Student: The target is the ribosomal protein/NADH dehydrogenase domain-containing protein from Umbelopsis.

Target sequence: MSTQKILSRLQSGLGAAKLSPNITKISVSLATKGKNECAGARHFIKEDLPGVQYNNPAVEYEIIKSPEAAVKPVLTVSFADQSTKTIDLARQQSSSICKQLLEIAA

Starting nanobody, numbered sequentially: QVQLQESGGGLVQAGGSLRLSCAASGNLSGVSILGWYRQAPGKEREFVAGIYSGVTVYADSVKGRFTISRDNAKNTVYLQMNSLKPEDTAVYYCAAHNIELFRTYWGQGTQVTVSS

This is the structural model for those sequences.
């Protein structure tokens, strides 16, 4: 992937949005190796989440990879009041995952 | 694990220039983007400029006036700020991004004050 393509995606991709200041942490858990249930989550982490992090660097990010286990993928968003919301990522496309993150983070 | 030290801030009259420096040290493996952010009183921290493998990007508000550059041998990034306006008054923060680890490291900030 070219350097110009990486910077363009970080600046203008699906994740290039400012999240609510109430959000303190974004955590994604998934299996290390490819199962169909986690494919969208892996794509989201690779293609969309870097743009979110780049544009919201005060938020803490955590990726939890389980080796060889059949772990269902989950996105967890933490808020300043210490509440959380979770999104089941199984069998979702990465664009749908990113949209849902932006909706709950608005 | 990554330390950033900014310098070069100060007081300058509108239309003037300043050059900020940020020296990066520690474990820089995986750090791919260096950049500058700024935060004015009562406002959120905002992006100013970034550099990745020689490719630069700027916020619209500073295009044509600010230039980011990097000295890879010294692990130092610079922000040349020309044609400064009172609206540029802020604390300027150096940032180092590790895209693979989803980490941003911050310096302590350096104050830039532009008087009319």
């Amino acid at each position: 992937m070219s350097t110009q393509k990486i910077l363009s995606r970080l600046q203008s991709g699906l994740g290039a949005a400012k999240l609510s200041p109430n959000i303190t942490k974004i955590s994604v858990s998934l299996a290390t190796k490819g199962k169909n249930e986690c494919a969208g989550a892996r794509h989201f982490i690779k293609e969309d989440l870097p743009g979110v992090q780049y544009n919201n660097p005060a938020v803490e990010y955590e990726i939890i990879k389980s080796p060889e286990a059949a772990v269902k993928p989950v996105l967890t968003v933490s808020f300043a009041d210490q509440s959380t919301k979770t999104i089941d990522l199984a069998r979702q496309q990465s664009s749908s995952i990113c949209k849902q993150l932006l909706e709950i983070a608005a | 694990q990554v330390q950033l030290q900014e310098s070069g801030g100060g007081l300058v009259q509108a239309g003037g220039s300043l050059r900020l420096s940020c020296a990066a040290s520690g474990n820089l493996s995986g750090v791919s983007i260096l950049g500058w952010y700024r935060q004015a009183p009562g406002k959120e921290r905002e992006f100013v400029a970034g550099i990745y493998s020689g490719v630069t990007v700027y916020a619209d508000s500073v295009k044509g006036r600010f230039t980011i550059s990097r000295d890879n041998a010294k692990n130092t990034v610079y922000l040349q700020m020309n044609s400064l306006k009172p609206e540029d008054t802020a604390v300027y923060y150096c940032a180092a991004h590790n895209i693979e680890l989803f980490r941003t490291y911050w310096g302590q900030g350096t104050q830039v004050t532009v008087s009319s």

Tutor: All structures and binding effects discussed here are predicted, not measured.

Student: The first candidate is I33K+F102R. The binder's Ile33, in CDR1, touches target Tyr54, while Phe102, in CDR3, sits among target Ile45, Leu49, Pro50, Gln53, Tyr61 and Ile63. Would weaker binding be expected than for the parent, our best design so far?

Tutor: Yes, weaker binding is expected, and no reliable bound structure emerges. Placing a charge in that largely hydrophobic pocket is probably costly, though either substitution could be responsible.

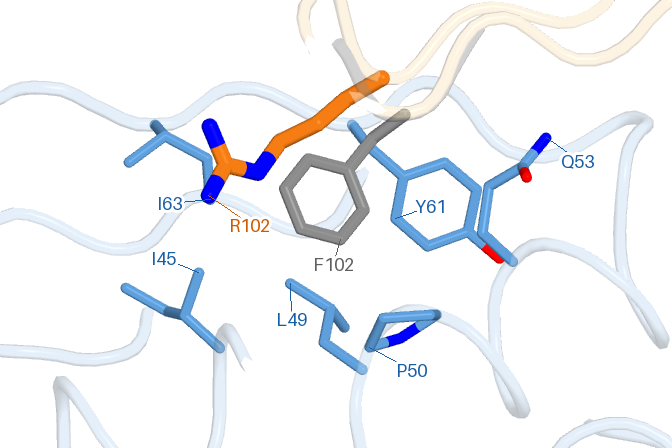
F102R is overlaid on the parent's pose beside target Ile45, Leu49 and Tyr61, with the old side chain gray, the new one orange and target residues blue. These views use one predicted model apiece and draw its polar contacts as dashes; the text goes by what most predictions agree on, which may be fewer bonds.

Student: Arg103 in CDR3 only grazes target Gln53. If the binder carried R103N, would its predicted binding get stronger?

Tutor: No, it would be expected to weaken instead. The binder's placement becomes uncertain, and so faint a contact doesn't explain the loss.

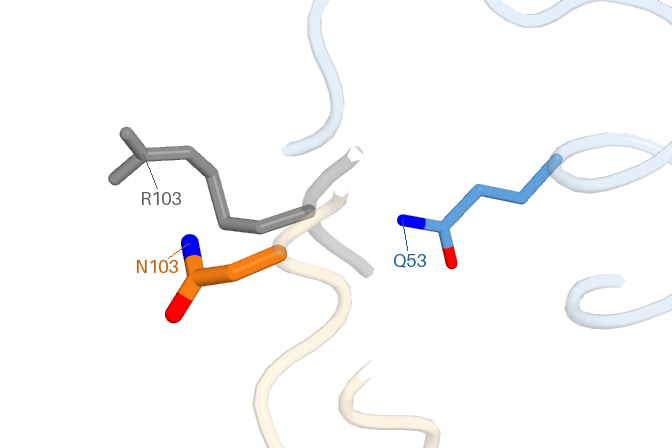
R103N is shown beside target Gln53.

Student: The binder's Ile33 meets target Tyr54, and Val55 in CDR2 rests against target Thr3, Gln4 and Leu7. Will I33V+V55G let the binder engage more strongly in the model?

Tutor: No, less strongly, with no dependable pose predicted. Both substitutions remove hydrophobic surface, which this parent may be unable to spare.

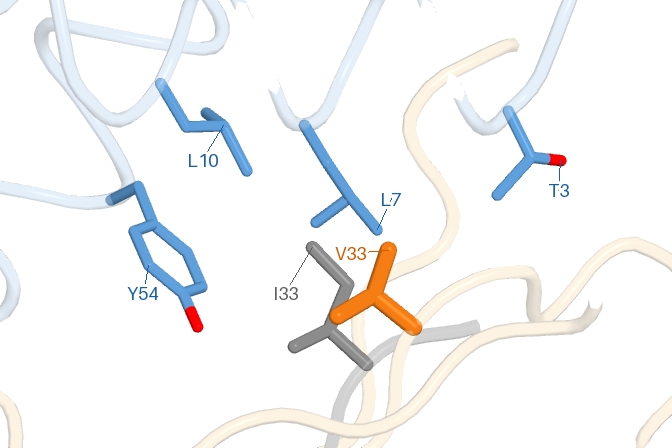
I33V is shown with target Thr3, Leu7, Leu10 and Tyr54.

Student: Ile99 in CDR3 touches target Pro50. Would the I99F candidate be expected to bind less well than the parent?

Tutor: No; far better binding is predicted, so this becomes the parent. Phe99 reaches target Leu10, Gln53 and Tyr54 as well as Pro50. The backbones of binder Asn98 and Arg103 gain hydrogen bonds to target Gln53, although framework Tyr37 and Phe47 lose their contacts with target Tyr54. The larger, flat ring seems to bridge two helical stretches of the target and settle CDR3 against them.

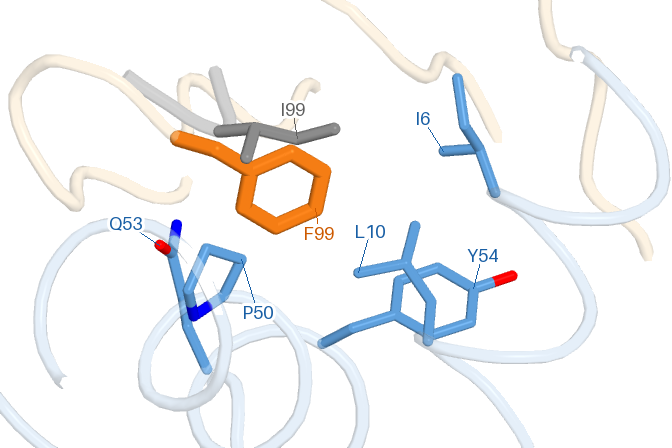
I99F is shown with target Leu10, Pro50, Gln53 and Tyr54.

Student: Tyr52 in CDR2 lies against target Thr3, Ile6 and Leu7, and binder Phe99 has the contacts just described. With Y52L+F99I, would predicted binding get stronger?

Tutor: No, it is predicted to weaken. Binder Leu52 keeps the tyrosine's partners, but Ile99 reaches only target Pro50, and the backbone hydrogen bonds to target Gln53 vanish. That undoes the previous gain in contacts, suggesting that position 99 contributes, though Y52L may too.

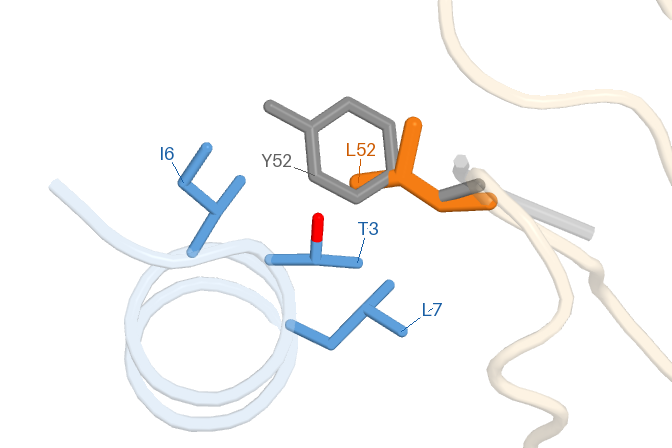
Y52L is shown with target Thr3, Ile6 and Leu7.

Student: Asn98 in CDR3 bonds to target Gln53 through its backbone. Is N98Y predicted to let the binder engage more strongly?

Tutor: No, far less strongly by prediction, and without a convincing pose. Tyrosine has the same backbone groups, so its bulk may instead disturb the loop shape that presents them.

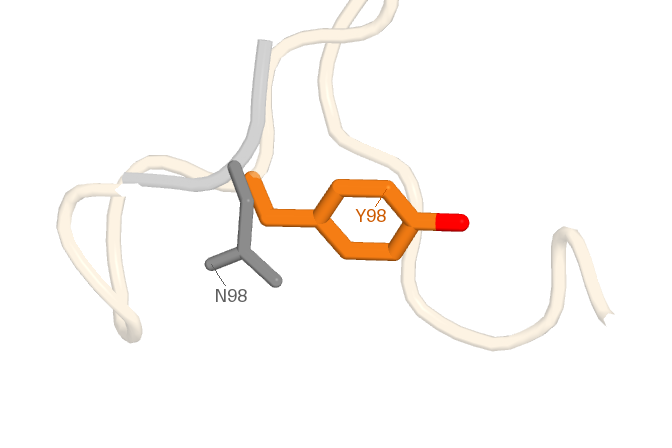
N98Y is shown with no target residue near enough to draw.

Student: Binder Phe99 contacts target Leu10, Pro50, Gln53 and Tyr54. Would weaker binding be expected with F99Y?

Tutor: Yes, much weaker binding is predicted. There is no trustworthy structure to inspect, but the only addition is a hydroxyl, which may lack room or a hydrogen-bonding partner.

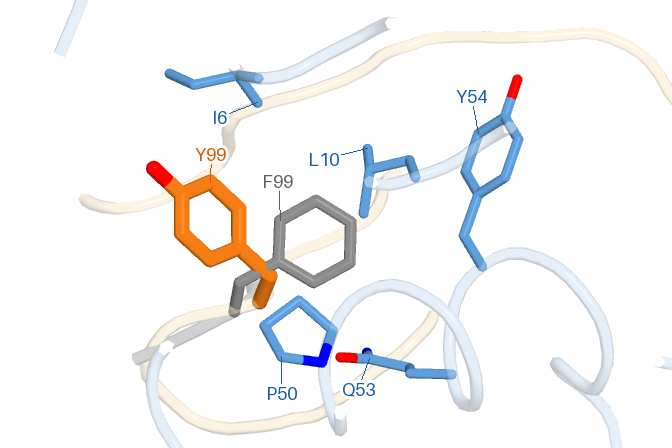
F99Y is shown with target Ile6, Leu10, Pro50, Gln53 and Tyr54.

Student: If F99D replaced that same ring between target Leu10 and Pro50, would modelled binding get stronger?

Tutor: No, it would be expected to weaken greatly, and the binder finds no clear placement. Aspartate is short and charged, so it probably gives up the packing while being costly to remove from water.

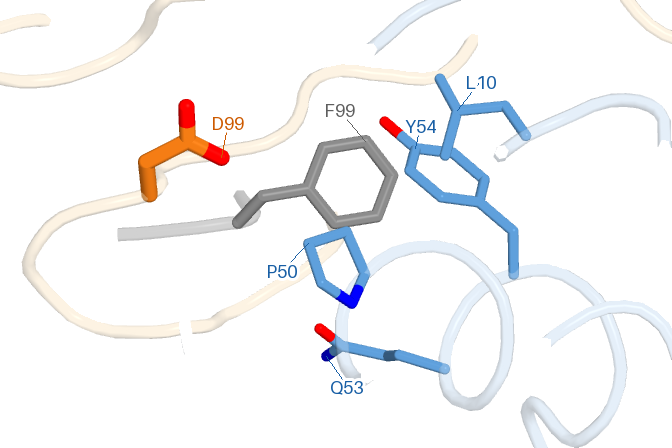
F99D is shown with target Leu10, Pro50, Gln53 and Tyr54.

Student: In this parent, binder Arg103 makes a backbone hydrogen bond to target Gln53. Will R103M strengthen computed engagement?

Tutor: No, predicted binding is far weaker, and the pose is unresolved. Methionine is long but uncharged. Since asparagine also lost ground here, arginine's charged tip may help, although the contacts don't show how.

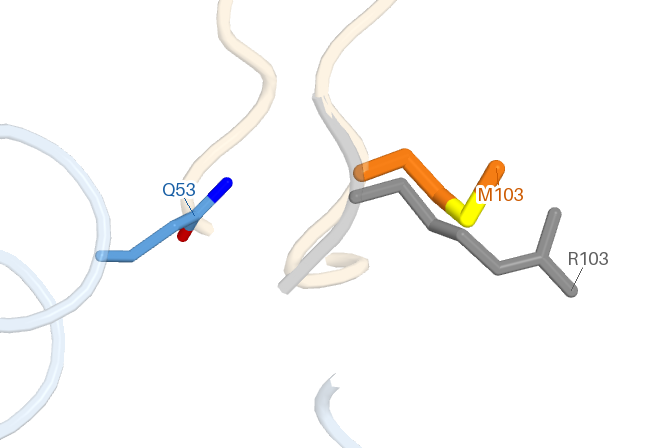
R103M is shown beside target Gln53.

Student: F99W+R103M changes both the binder's ring near target Leu10 and Pro50 and the arginine bonded to target Gln53. Would weaker binding be expected?

Tutor: Yes, far weaker binding is expected, with no settled pose. Tryptophan may be too large, but R103M alone already gives a large loss, so the ring can't be judged separately.

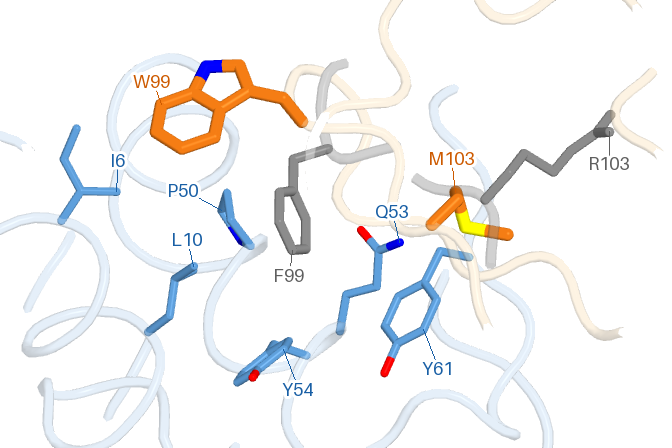
F99W+R103M is overlaid on the parent's pose near target Leu10, Pro50, Gln53, Tyr54 and Tyr61.

Student: Ser53 in CDR2 touches target Thr3, while Thr104 in CDR3 hydrogen-bonds to target Gln53 and leans on target Pro57. With S53N+T104W, would computed binding get stronger?

Tutor: No, it is predicted to weaken sharply, leaving the new contacts uncertain. Tryptophan removes threonine's hydroxyl and adds considerable bulk, a plausible cause, though S53N could contribute.

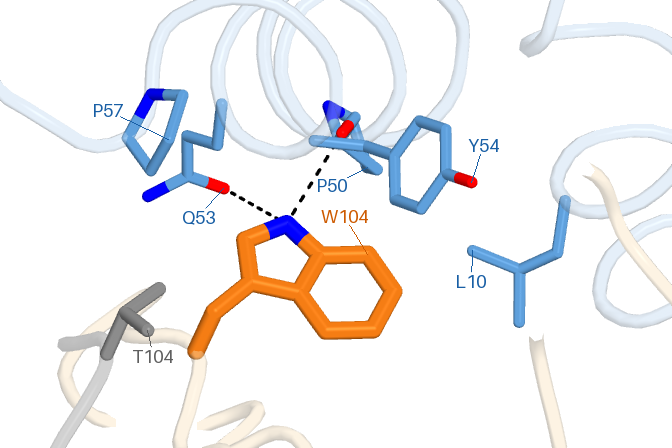
T104W is shown with target Gln53, Tyr54 and Pro57.

Student: Will F99L, replacing the binder's ring against target Leu10, Pro50, Gln53 and Tyr54, give stronger predicted engagement?

Tutor: No, computed binding is far weaker, with no reliable arrangement. Hydrophobicity alone appears insufficient: branched leucine lacks phenylalanine's reach and flat face.

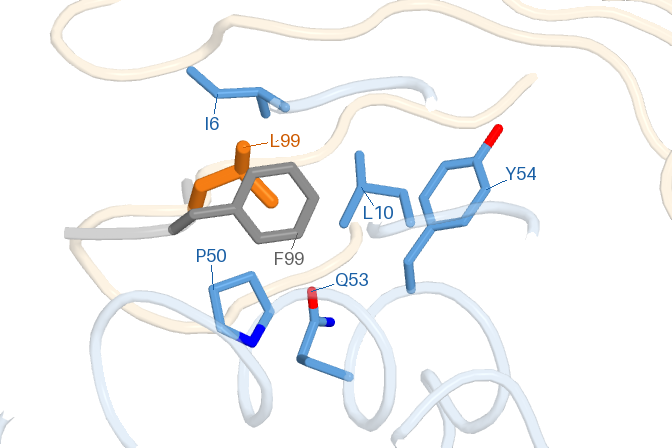
F99L is shown with target Ile6, Leu10, Pro50, Gln53 and Tyr54.

Student: Binder Ile33 touches target Tyr54, and Val57 in CDR2 touches target Gln11. Would I33V+V57D be expected to bind less well than the parent?

Tutor: No; better binding is predicted, and both substitutions carry forward. Binder Val33 still meets target Tyr54, while Asp57 keeps the contact with target Gln11 and hydrogen-bonds to both residues. Framework Tyr37 and Phe47 regain their contacts with that tyrosine, and binder Val55 picks up target Gln4. A carboxylate probably suits these polar partners better than valine does, but neither substitution is tested alone.

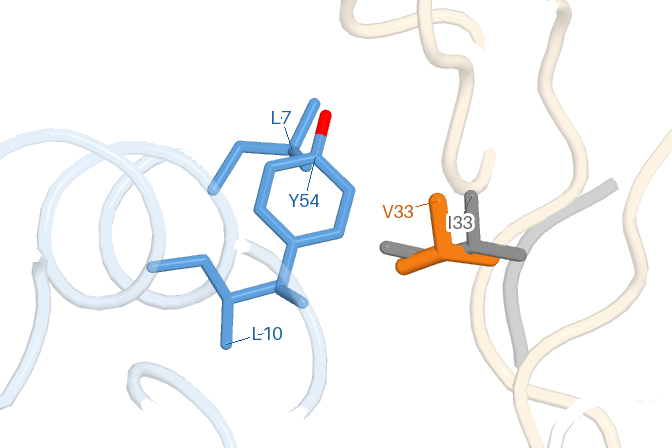
I33V is shown with target Leu7, Leu10 and Tyr54.

Student: Binder Ser53 rests on target Thr3. If the binder carried S53D, would modelled binding get stronger?

Tutor: No, predicted binding would stay about the same, so the parent stays. Asp53 keeps the contact and adds a hydrogen bond to target Thr3, which may merely replace bonds to water.

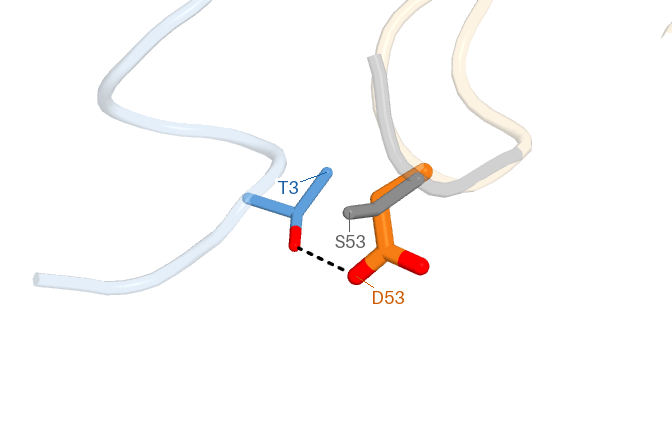
S53D is shown beside target Thr3.

Student: Ser32 in CDR1 has no consistent contact with the target. Is S32I expected to let the binder engage more strongly?

Tutor: No, about as strongly by prediction, and it isn't kept. Ile32 finds no steady partner either, which probably explains the indifference. Binder Tyr37 loses its hydrogen bond to the backbone of target Tyr54, without evident cost.

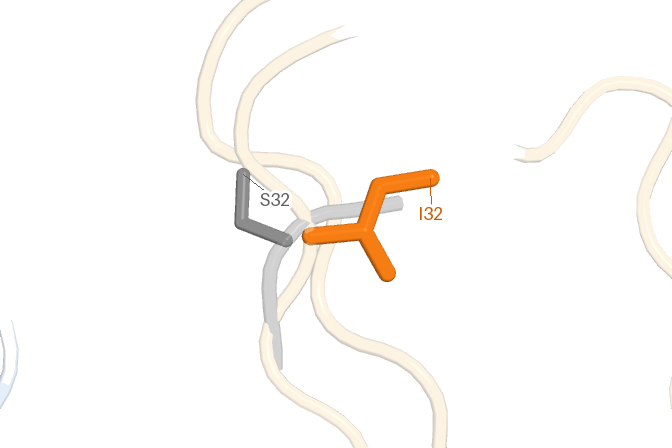
S32I is shown with no target residue near enough to draw.

Student: Binder Phe102 nestles among target Ile45, Leu49, Pro50, Gln53, Tyr61 and Ile63. Would weaker binding be expected with F102L?

Tutor: Yes, weaker binding is predicted. Leucine keeps the other partners but misses target Ile45 and Tyr61, and binder Asn98 loses its backbone bond to target Gln53. The smaller side chain seems to underfill the pocket between the target's helix and strand.

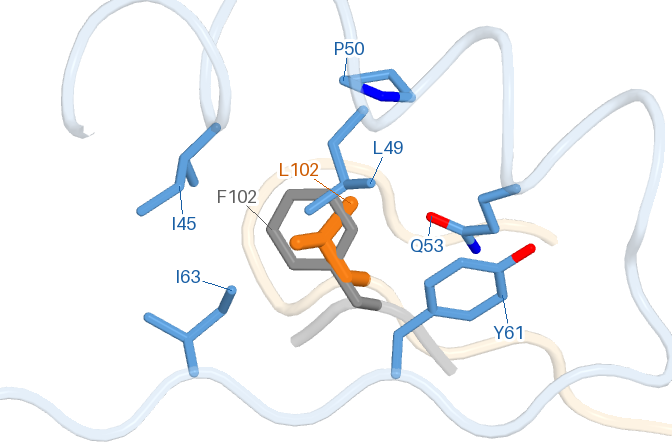
F102L is shown with target Ile45, Leu49, Pro50, Gln53, Tyr61 and Ile63.

Student: Binder Val55 lies against target Thr3, Gln4 and Leu7. If this parent carried V55G, would computed binding get stronger?

Tutor: Yes, it is predicted to get stronger, and this becomes the parent. Gly55 has no lasting contact itself. Binder Tyr52 trades target Thr3 and Ile6 for Leu10, binder Phe99 gains target Leu7, and binder Asp57 loses its hydrogen bond to target Gln11. Glycine may give the rings freedom to reseat along the helix. Yet I33V+V55G weakened predicted binding in the starting design, so the benefit apparently depends on binder Phe99, Asp57 or both.

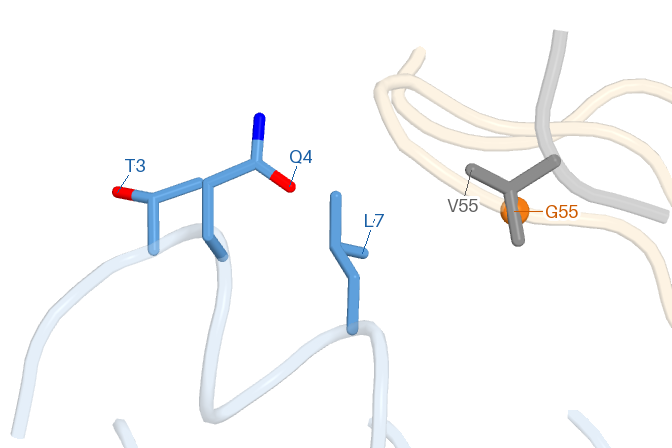
V55G is shown with target Thr3, Gln4 and Leu7.

Student: Binder Tyr52 now covers target Leu7 and Leu10. Will Y52I strengthen predicted engagement?

Tutor: No, modelled binding is weaker. Ile52 touches target Thr3, Ile6 and Leu7 but misses Leu10, and binder Phe99 swaps target Leu7 for Tyr54. Hydrogen bonds appear between the binder's Ser53 backbone and target Thr3, and between binder Asp57 and target Gln11. They apparently cannot make up for the lost aromatic packing on the leucines.

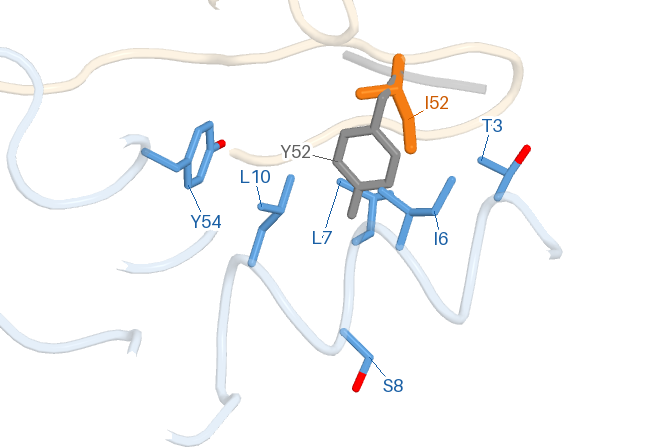
Y52I is shown with target Thr3, Ile6, Leu7 and Leu10.

Student: Binder Ser53 now just brushes target Leu7, while Phe99 contacts target Leu7, Leu10, Pro50 and Gln53. Would S53D+F99N be expected to bind less well?

Tutor: Yes, far weaker binding is predicted, with no credible pose. S53D was neutral in an earlier parent, so suspicion falls on replacing the ring with small, polar asparagine, though this candidate doesn't isolate it.

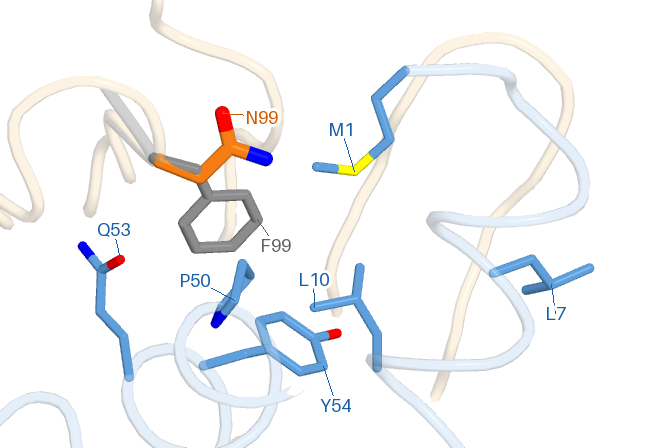
F99N is shown with target Leu7, Leu10, Pro50, Gln53 and Tyr54.

Student: Which design comes out best overall?

Tutor: The one carrying I33V+V55G+V57D+I99F, which has a confidently modelled interface and is predicted to bind far better than the start.

Its sequence: QVQLQESGGGLVQAGGSLRLSCAASGNLSGVSVLGWYRQAPGKEREFVAGIYSGGTDYADSVKGRFTISRDNAKNTVYLQMNSLKPEDTAVYYCAAHNFELFRTYWGQGTQVTVSS

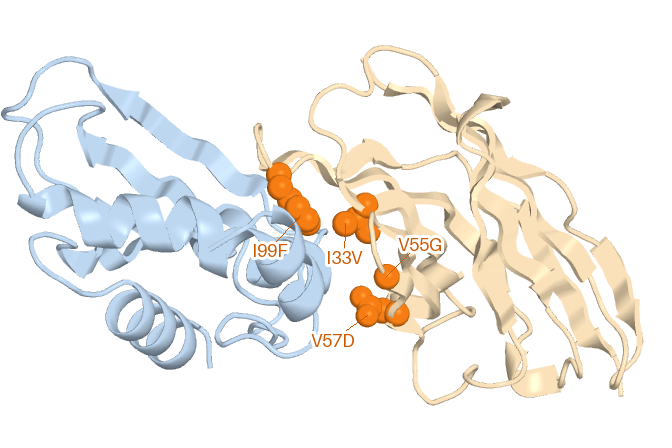
The final complex shows the target in pale blue, the binder in pale orange and the side chains that differ from the start as orange spheres.

Student: What does this target want from a binder?

Tutor: The predictions favor aromatic rings on its hydrophobic patches: binder Phe99 between target Leu7, Leu10 and Pro50, binder Phe102 reaching target Ile45 and Tyr61, and binder Tyr52 over target Leu7 and Leu10.

Around these, they favor polar partners. Target Gln53 hydrogen-bonds with binder Thr104 and the backbones of binder Asn98 and Arg103. Target Tyr54 bonds with the binder's Asp57 and Tyr37 and is flanked by its Val33, Phe47 and His97. Framework Trp106 also meets target Pro57, and framework Glu44 forms a salt bridge with target Lys18, though neither is varied. Glycine is favored at binder position 55 once the other substitutions are present.

The predictions argue against aliphatic replacements for those rings, against replacing binder Arg103, and against bulk at binder position 98 and possibly 104. Above all, they favor keeping phenylalanine at binder position 99, where even tyrosine or leucine brings a large predicted loss.